The target is a DUF559 domain-containing protein: MRRLIPYRRDLKERAQELRKNMTLAELTLWDKIRRKATGAEFHRQVPLLDYIVDFYCHEIGLAIELDGSIHENQIIEDGLRQGRLEEKGVHFLRFTNEEVFKDIDAVIIAIEDRIEECL

The starting nanobody (VHH), numbered sequentially along the chain, is: EVQLVESGGGLVQPGGSLTLSCAASGFTGRTYAYAWYRQAPGKKRELVAGLDSSGSTYYDDSVKGRFTISRDNAKNSVYLQMNSLRAEDTAVYYCARFDISADDNDASVWGQGTLVTVSS

The predicted pose of the binder on its target:
């Protein structure tokens, strides 16, 4: 057991709703990383602290997020969110929707490289 | 078991139009995301157009204004209307469906493709 991060329990139902409404970019990436295709086990829409991350591997503490869910009125909150999670040992890797749509192979290589760094 | 069957491909002159259809067999009762991909000889498969579960659309810059993705949930079908076709649109076109169930075992479903040739 590598990293135990508590989360606000009311986020469980919110995360379930998000899994039913994933964007095309999120679904495209999920199709490539699911079932340990990268060698690490990722889960979708994972509650951590007061936040939900797009994809997360519990064993190595790696979060992957797509910027297509960035909200302009929450830019400050996003920086605080990432900082709080990084204090708990979470590593972040971010991609744009465009990167996922146009260069998914490069996205997967970057994920695989980051997994190696986190081992 | 779900199968996707594409149809509507063929030979067309530059400037012409085609409508591709993608019919899904087997009903699951869920809302899905759909996409059309294409692969030209010697090139990697590329996303052309997509339709997410909310109805939001995506188009690659090379097809914006010329191609339209749509779906008919009653017929369990997805369409790609292709207008103002160009030689560079020549490719095998694939329909894909992205399953969003809570089960981690869900995989995307792909058709076998339909050939579109744009040539004089």
């Amino acid at each position: 057991m590598r990293r135990l991060i508590p989360y606000r329990r009311d986020l469980k139902e919110r995360a379930q709703e998000l899994r039913k409404n994933m964007t095309l970019a999120e679904l495209t990436l999920w199709d490539k990383i699911r079932r340990k295709a990268t060698g690490a086990e990722f889960h979708r829409q994972v509650p951590l602290l007061d936040y939900i991350v797009d994809f997360y591997c519990h064993e190595i503490g790696l979060a992957i997020e797509l910027d297509g869910s960035i909200h302009e009125n929450q830019i400050i909150e996003d920086g605080l969110r990432q900082g709080r999670l990084e204090e708990k040992g979470v590593h972040f890797l971010r991609f744009t929707n465009e990167e996922v749509f146009k260069d998914i192979d490069a996205v997967i290589i970057a994920i695989e490289d980051r997994i190696e760094e986190c081992l | 078991e779900v199968q996707l069957v594409e149809s509507g491909g063929g030979l067309v002159q530059p400037g012409g139009s085609l409508t591709l259809s993608c019919a899904a067999s087997g009903f699951t009762g869920r809302t899905y995301a759909y996409a059309w991909y294409r692969q030209a000889p010697g090139k990697k498969r590329e996303l052309v157009a997509g339709l997410d579960s909310s109805g939001s659309t995506y188009y690659d810059d090379s097809v914006k204004g010329r191609f339209t993705i749509s779906r008919d949930n009653a017929k369990n079908s997805v369409y790609l209307q292709m207008n103002s076709l160009r030689a560079e649109d020549t490719a095998v076109y694939y329909c894909a469906r992205f399953d969003i169930s809570a089960d981690d075992n869900d995989a995307s479903v792909w058709g076998q493709g339909t050939l579109v040739t744009v040539s004089s």

Every structure and binding effect described here, however plausible, is computed rather than measured.

In the binder's CDR3, D103 only grazes target R44. Does D103W compromise predicted binding?

Yes, severely, and the edit is dropped. The candidate cannot be placed confidently on the target, so no contacts explain the loss. Tryptophan may simply be too bulky here.

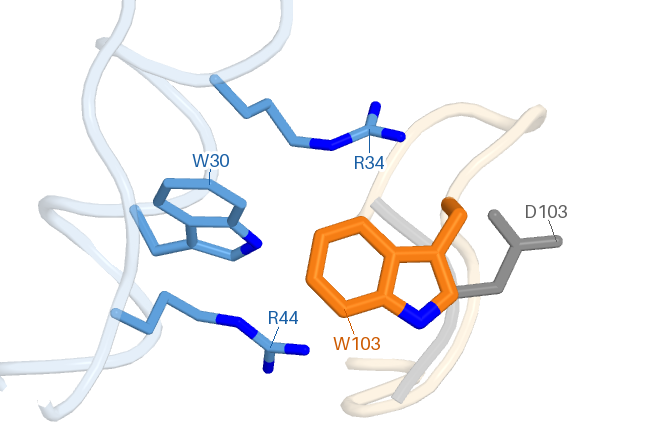
D103W is shown near target W30, R34 and R44, with the old side chain gray, the new one orange and target residues blue. Only one of the repeated predictions is pictured each time, with dashes for its possible hydrogen bonds; the text goes by what most predictions agree on, which may be fewer bonds.

Binder N105 brushes target R34 and R35, while D106 makes a backbone hydrogen bond to R34. Is N105W with D106E expected to be affinity-enhancing, affinity-reducing or affinity-neutral?

Strongly affinity-reducing, by prediction, so neither is kept. No reliable model of the complex emerges, and the blame cannot be divided between the edits.

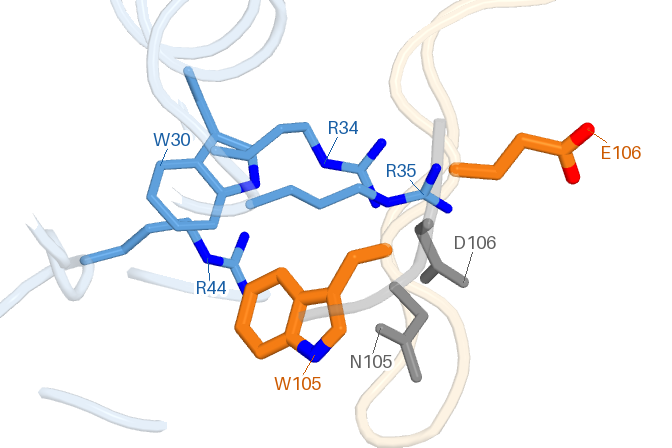
N105W and D106E are shown with target W30, R34, R35 and R44.

In CDR2, S53 lightly touches target K20, N21 and M22. How would you rate S53I for predicted binding?

Beneficial, most likely, and it enters the working design. I53 only skims target K20 and N21. Elsewhere, binder D104 settles against target W30, while binder F98 loses its packing on target D31. These contacts do not clearly explain the gain.

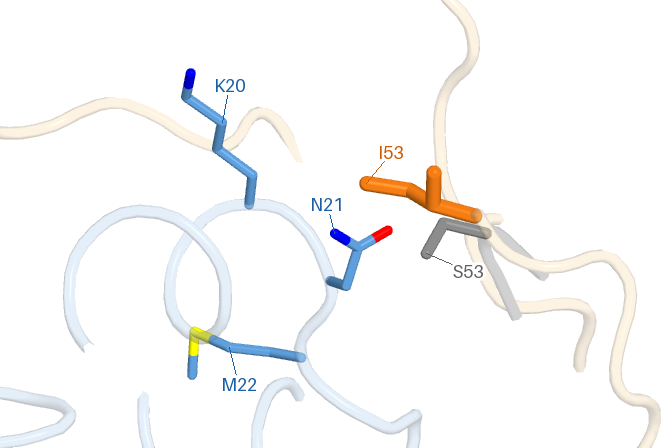
S53I is shown beside target K20, N21 and M22.

S108 in CDR3 hydrogen-bonds to target D31 through both backbone and side chain. Is the S108G candidate predicted to be the better binder?

No, it is predicted worse, and serine stays. The backbone bond survives and binder D52 now rests against target L24, but the hydroxyl's bond is gone. That loss, or glycine's flexibility, may be responsible.

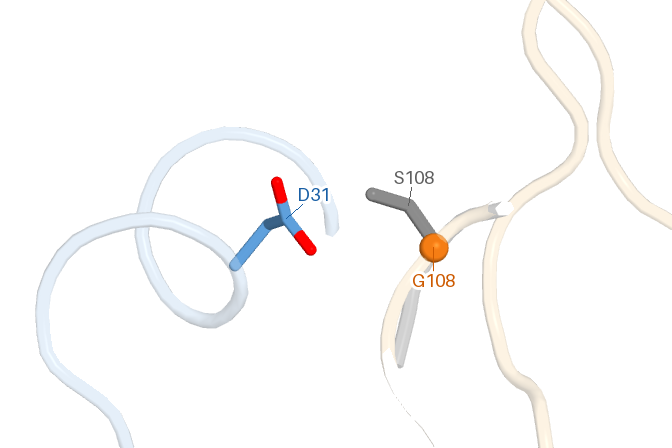
S108G is shown with target D31.

Also in CDR3, S101 makes a backbone hydrogen bond to target R44, and A107 grazes target D31 and R34. Does S101D with A107E raise predicted binding?

It doesn't; it lowers it, and both are discarded. D101 keeps the backbone bond, but E107 only brushes target R34 and R35, forming no salt bridge. Binder N105 loses a hydrogen bond to target R35, and binder S108 its backbone bond to target D31, which may account for the decline.

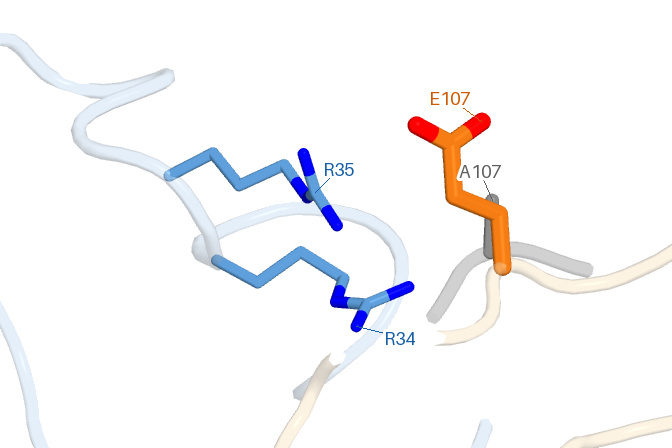
A107E is shown with target R34 and R35.

In CDR2, G50 just reaches target L24, and D52 skims target M22, T23 and L24. Does G50Y with D52E compromise modelled binding?

Yes, badly, so the working design stands. No dependable binding arrangement is found. Crowding is plausible because both residues grow, though neither edit is tested alone.

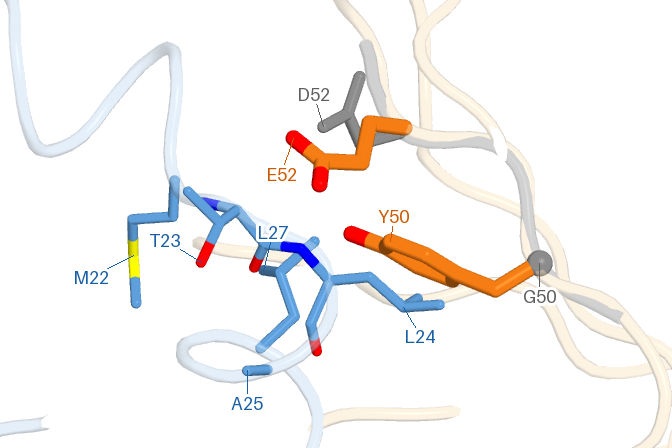
The G50Y and D52E candidate is laid onto the earlier design's pose, beside target M22, T23, L24, A25 and L27.

Binder N105 hydrogen-bonds to target R35 in the working design. How would you categorise the expected effect of N105S on affinity?

Affinity-neutral in the prediction, and it is not adopted. S105 reaches the same arginine through a backbone hydrogen bond, suggesting that the asparagine side chain is dispensable.

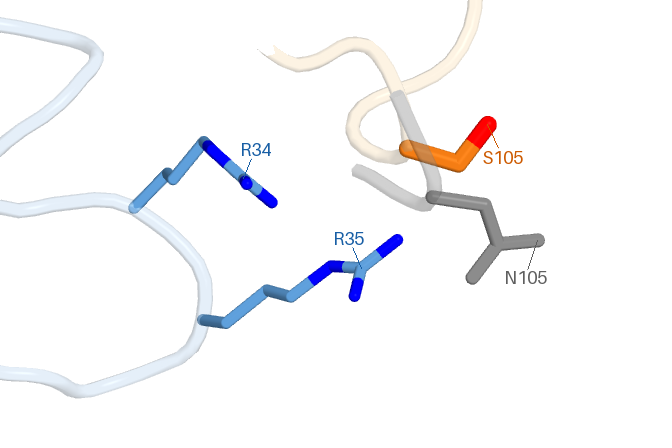
N105S is shown near target R34 and R35.

Binder A107 has only slight contact with target D31 and R34, while binder S108 hydrogen-bonds to D31. How does A107Y with S108V rate for predicted binding?

Beneficial, most likely, and both join the working design. Y107 lies against target L27, W30, D31 and R34 and hydrogen-bonds to the L27 backbone. V108 gives up serine's bonds. Binder I100 and D104 stop packing on target L27 and W30 respectively, and binder S101 loses its bond to target R44. An aromatic ring seated on the helix plausibly outweighs these losses, although this candidate cannot separate the two edits.

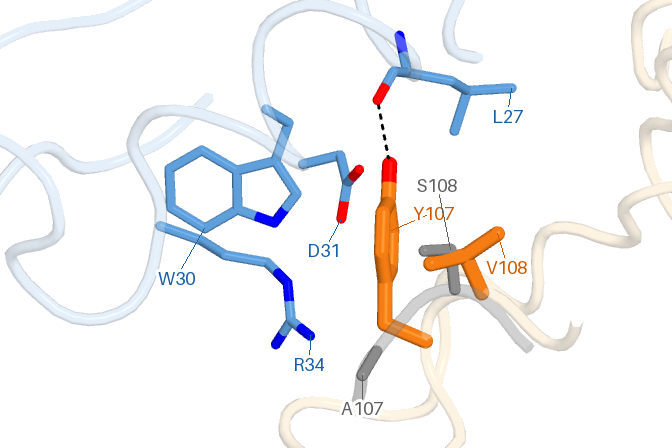
A107Y and S108V are shown with target L27, W30, D31 and R34.

D104 in CDR3 makes a backbone hydrogen bond to target R34. Is the D104E candidate predicted to bind better?

No, it is predicted comparable, and aspartate remains. E104 preserves both the charge and the bond, so the extra length seems to matter little.

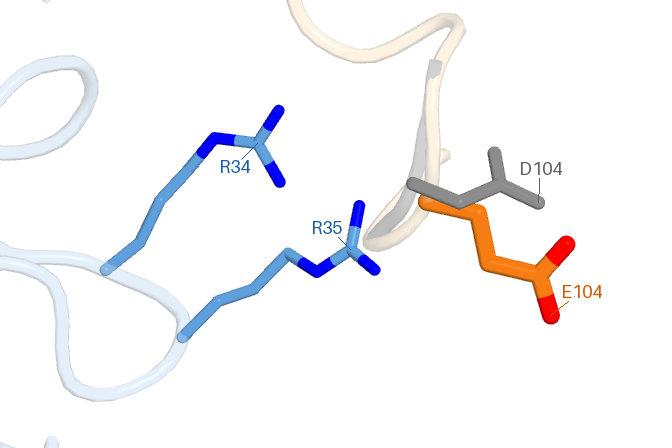
D104E is shown beside target R34 and R35.

Binder D103 now also makes a backbone hydrogen bond to target R34. Does D103V raise computed binding?

It doesn't; computed binding is flat, and D103 stays. V103 merely brushes that arginine, so neither the bond nor the charge appears essential. This fits size being the earlier problem with tryptophan.

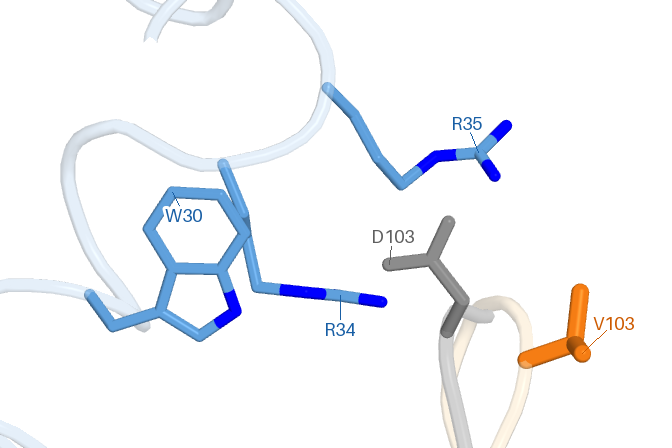
D103V is shown with target W30, R34 and R35.

Binder Y107 rests on target L27, W30, D31 and R34, bonding to the L27 backbone. Does Y107E compromise predicted binding?

Yes, greatly, and tyrosine is retained. E107 only grazes target R34. The backbone bond to that arginine passes from binder D104 to D106, and binder F98 and I100 regain packing on target L24 and L27 respectively. Losing the ring is the likely cost, perhaps compounded by placing an acid near target D31.

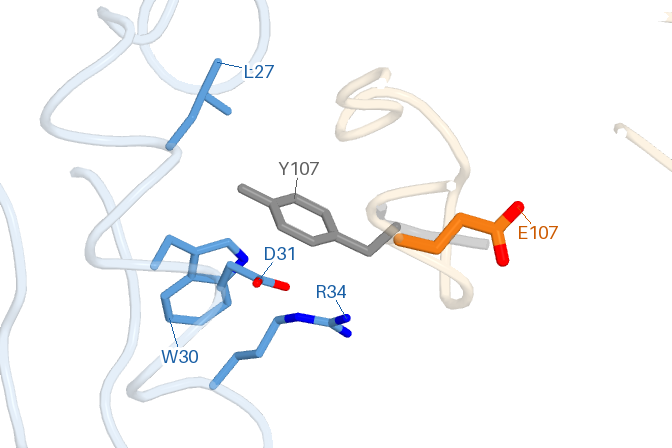
Y107E is shown with target L27, W30, D31 and R34.

Y107R replaces the same helix-bound tyrosine with a positive charge. Would you expect it to enhance affinity, reduce it or leave it alone?

It is predicted to reduce it and is set aside. R107 scarcely meets target D31 and forms no salt bridge. Other contacts shift, with binder D106 bonding to target W30 and binder I100 trading target K20 for L27. Complementary charge apparently cannot replace the ring's packing.

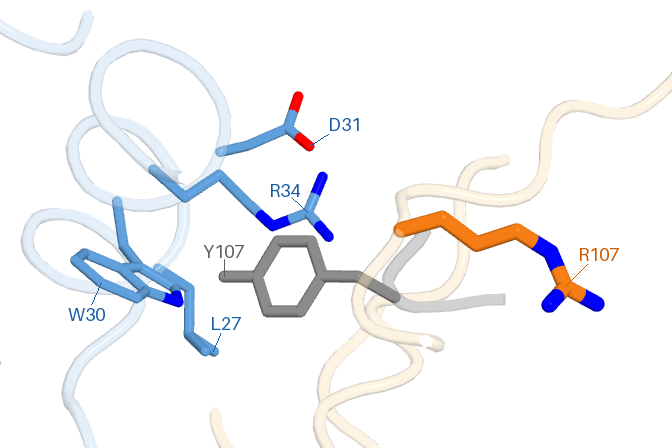
Y107R is shown near target L27, W30, D31 and R34.

Y107Q swaps that tyrosine on the helix for an uncharged polar residue. How would you rate it for modelled binding?

Harmful, most likely, so Y107 stays. Q107 only skims target D31 and R34, and added packing by binder F98, I100 and V108 does not compensate. Acid, base and amide all fall short, which points to the tyrosine's shape and backbone-directed hydrogen bond.

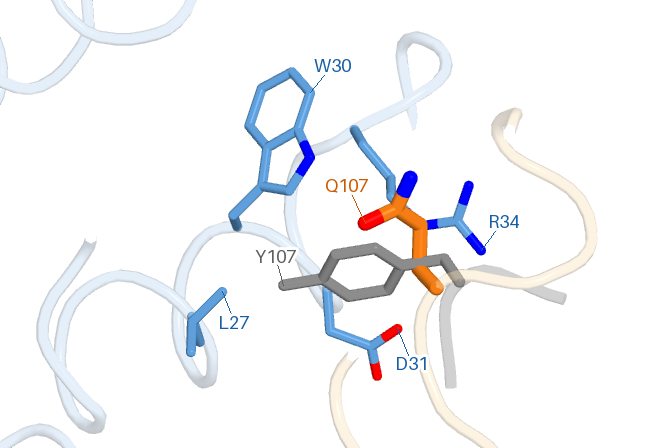
Y107Q is shown beside target L27, W30, D31 and R34.

Y58 in CDR2 sits against target L24 and F101. Is the Y58A candidate predicted to be the better binder?

No, it is predicted worse and is dropped. A58 still contacts target F101 but no longer packs against L24. Poorer coverage of this hydrophobic patch probably outweighs a new salt bridge between binder D104 and target R34.

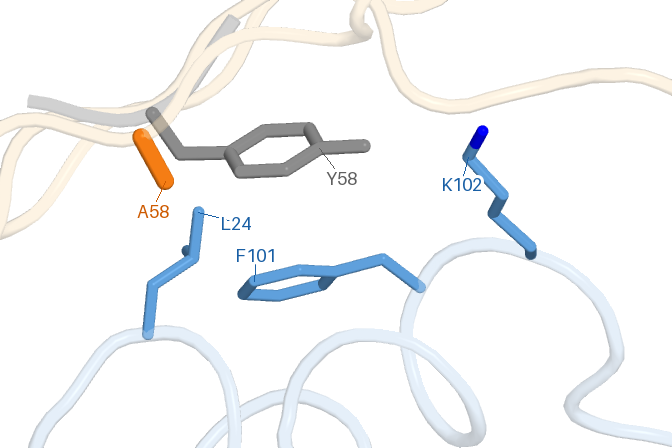
Y58A is shown with target L24, F101 and K102.

Binder D52 lightly touches target M22, T23 and L24, and binder I53 grazes target K20 and N21. Does D52K with I53W raise predicted binding?

It doesn't; it lowers it sharply, and neither is kept. Without a trustworthy model of the complex, charge reversal and added bulk both remain possible causes.

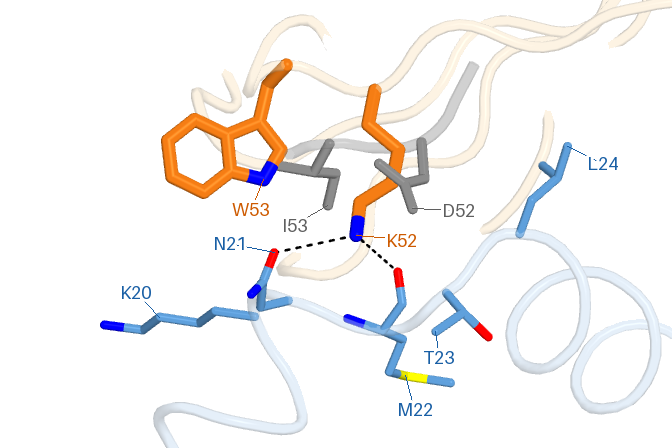
D52K and I53W are shown with target K20, N21, M22, T23 and L24.

I53V shortens the binder side chain that brushes target K20 and N21. Does it compromise binding?

No, predicted binding is intact, though the working design keeps isoleucine. V53 makes the same light contacts, suggesting that either branched hydrophobic residue serves.

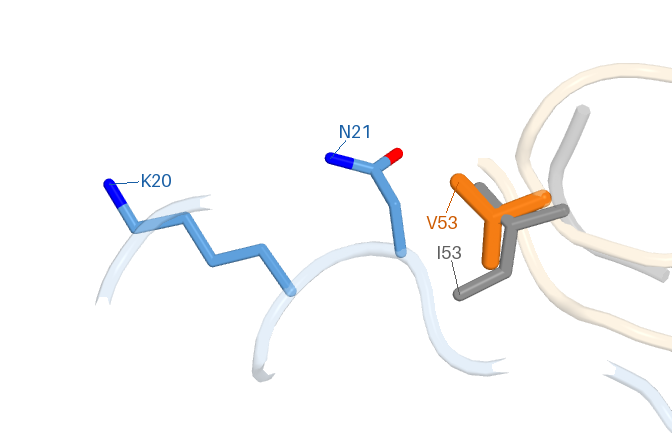
I53V is shown near target K20 and N21.

I100 in CDR3 leans on target K20. How would you categorise the expected effect of I100W on affinity?

Affinity-enhancing, by prediction, and it joins the working design. W100 lies against target R19 and K20 and makes a backbone hydrogen bond to target R44. Binder F98 regains target L24, and binder D103 adds a backbone bond to target R35. The broad indole ring probably suits the long arginine and lysine side chains.

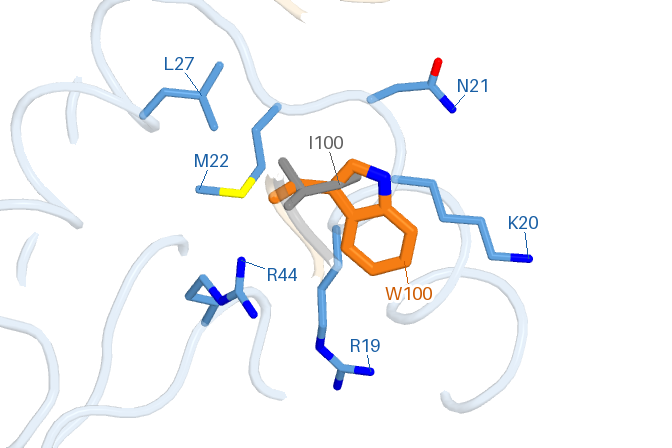
I100W is shown with target R19, K20, N21, M22, L27 and R44.

The best design overall carries S53I, I100W, A107Y and S108V, has a confidently modelled interface and is predicted to bind far better than the start: EVQLVESGGGLVQPGGSLTLSCAASGFTGRTYAYAWYRQAPGKKRELVAGLDISGSTYYDDSVKGRFTISRDNAKNSVYLQMNSLRAEDTAVYYCARFDWSADDNDYVVWGQGTLVTVSS

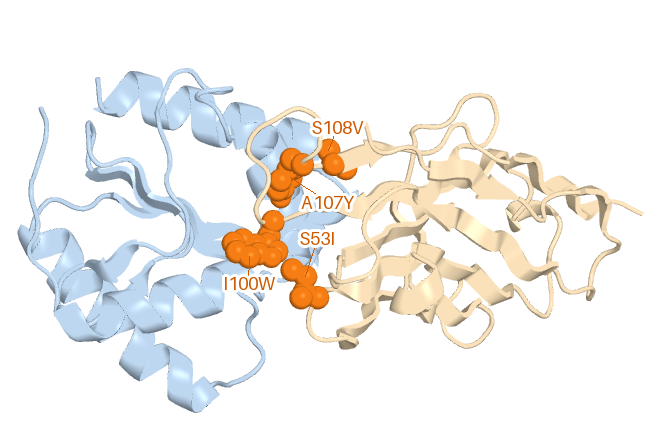
The whole final complex is shown with the target pale blue, the binder pale orange and side chains that differ from the start as orange spheres.

Against this target, the predictions favor aromatic side chains at specific places on its helices. Binder position 107 wants tyrosine across target L27, W30, D31 and R34, and position 100 wants tryptophan against target R19 and K20. Binder Y58, F98 and framework L47 together cover the hydrophobic surface of target L24, L27 and F101. Around this core, binder D103 and D104 hold the target's R34–R35 loop through backbone bonds and tolerate modest substitutions, while framework D60 forms a salt bridge with target K102. Isoleucine or valine suits binder position 53, and valine is acceptable at 108 alongside Y107.

The predictions disfavor replacing binder Y107 with a charged or amide side chain, trimming Y58 to alanine, and placing glycine at 108 or tryptophan at 103. Enlarging residues in pairs at binder positions 50, 52 and 53, or at 105 and 106, also fares badly, though the individual culprits are unknown. Adding acids near the target's arginines brings no predicted gain in these candidates.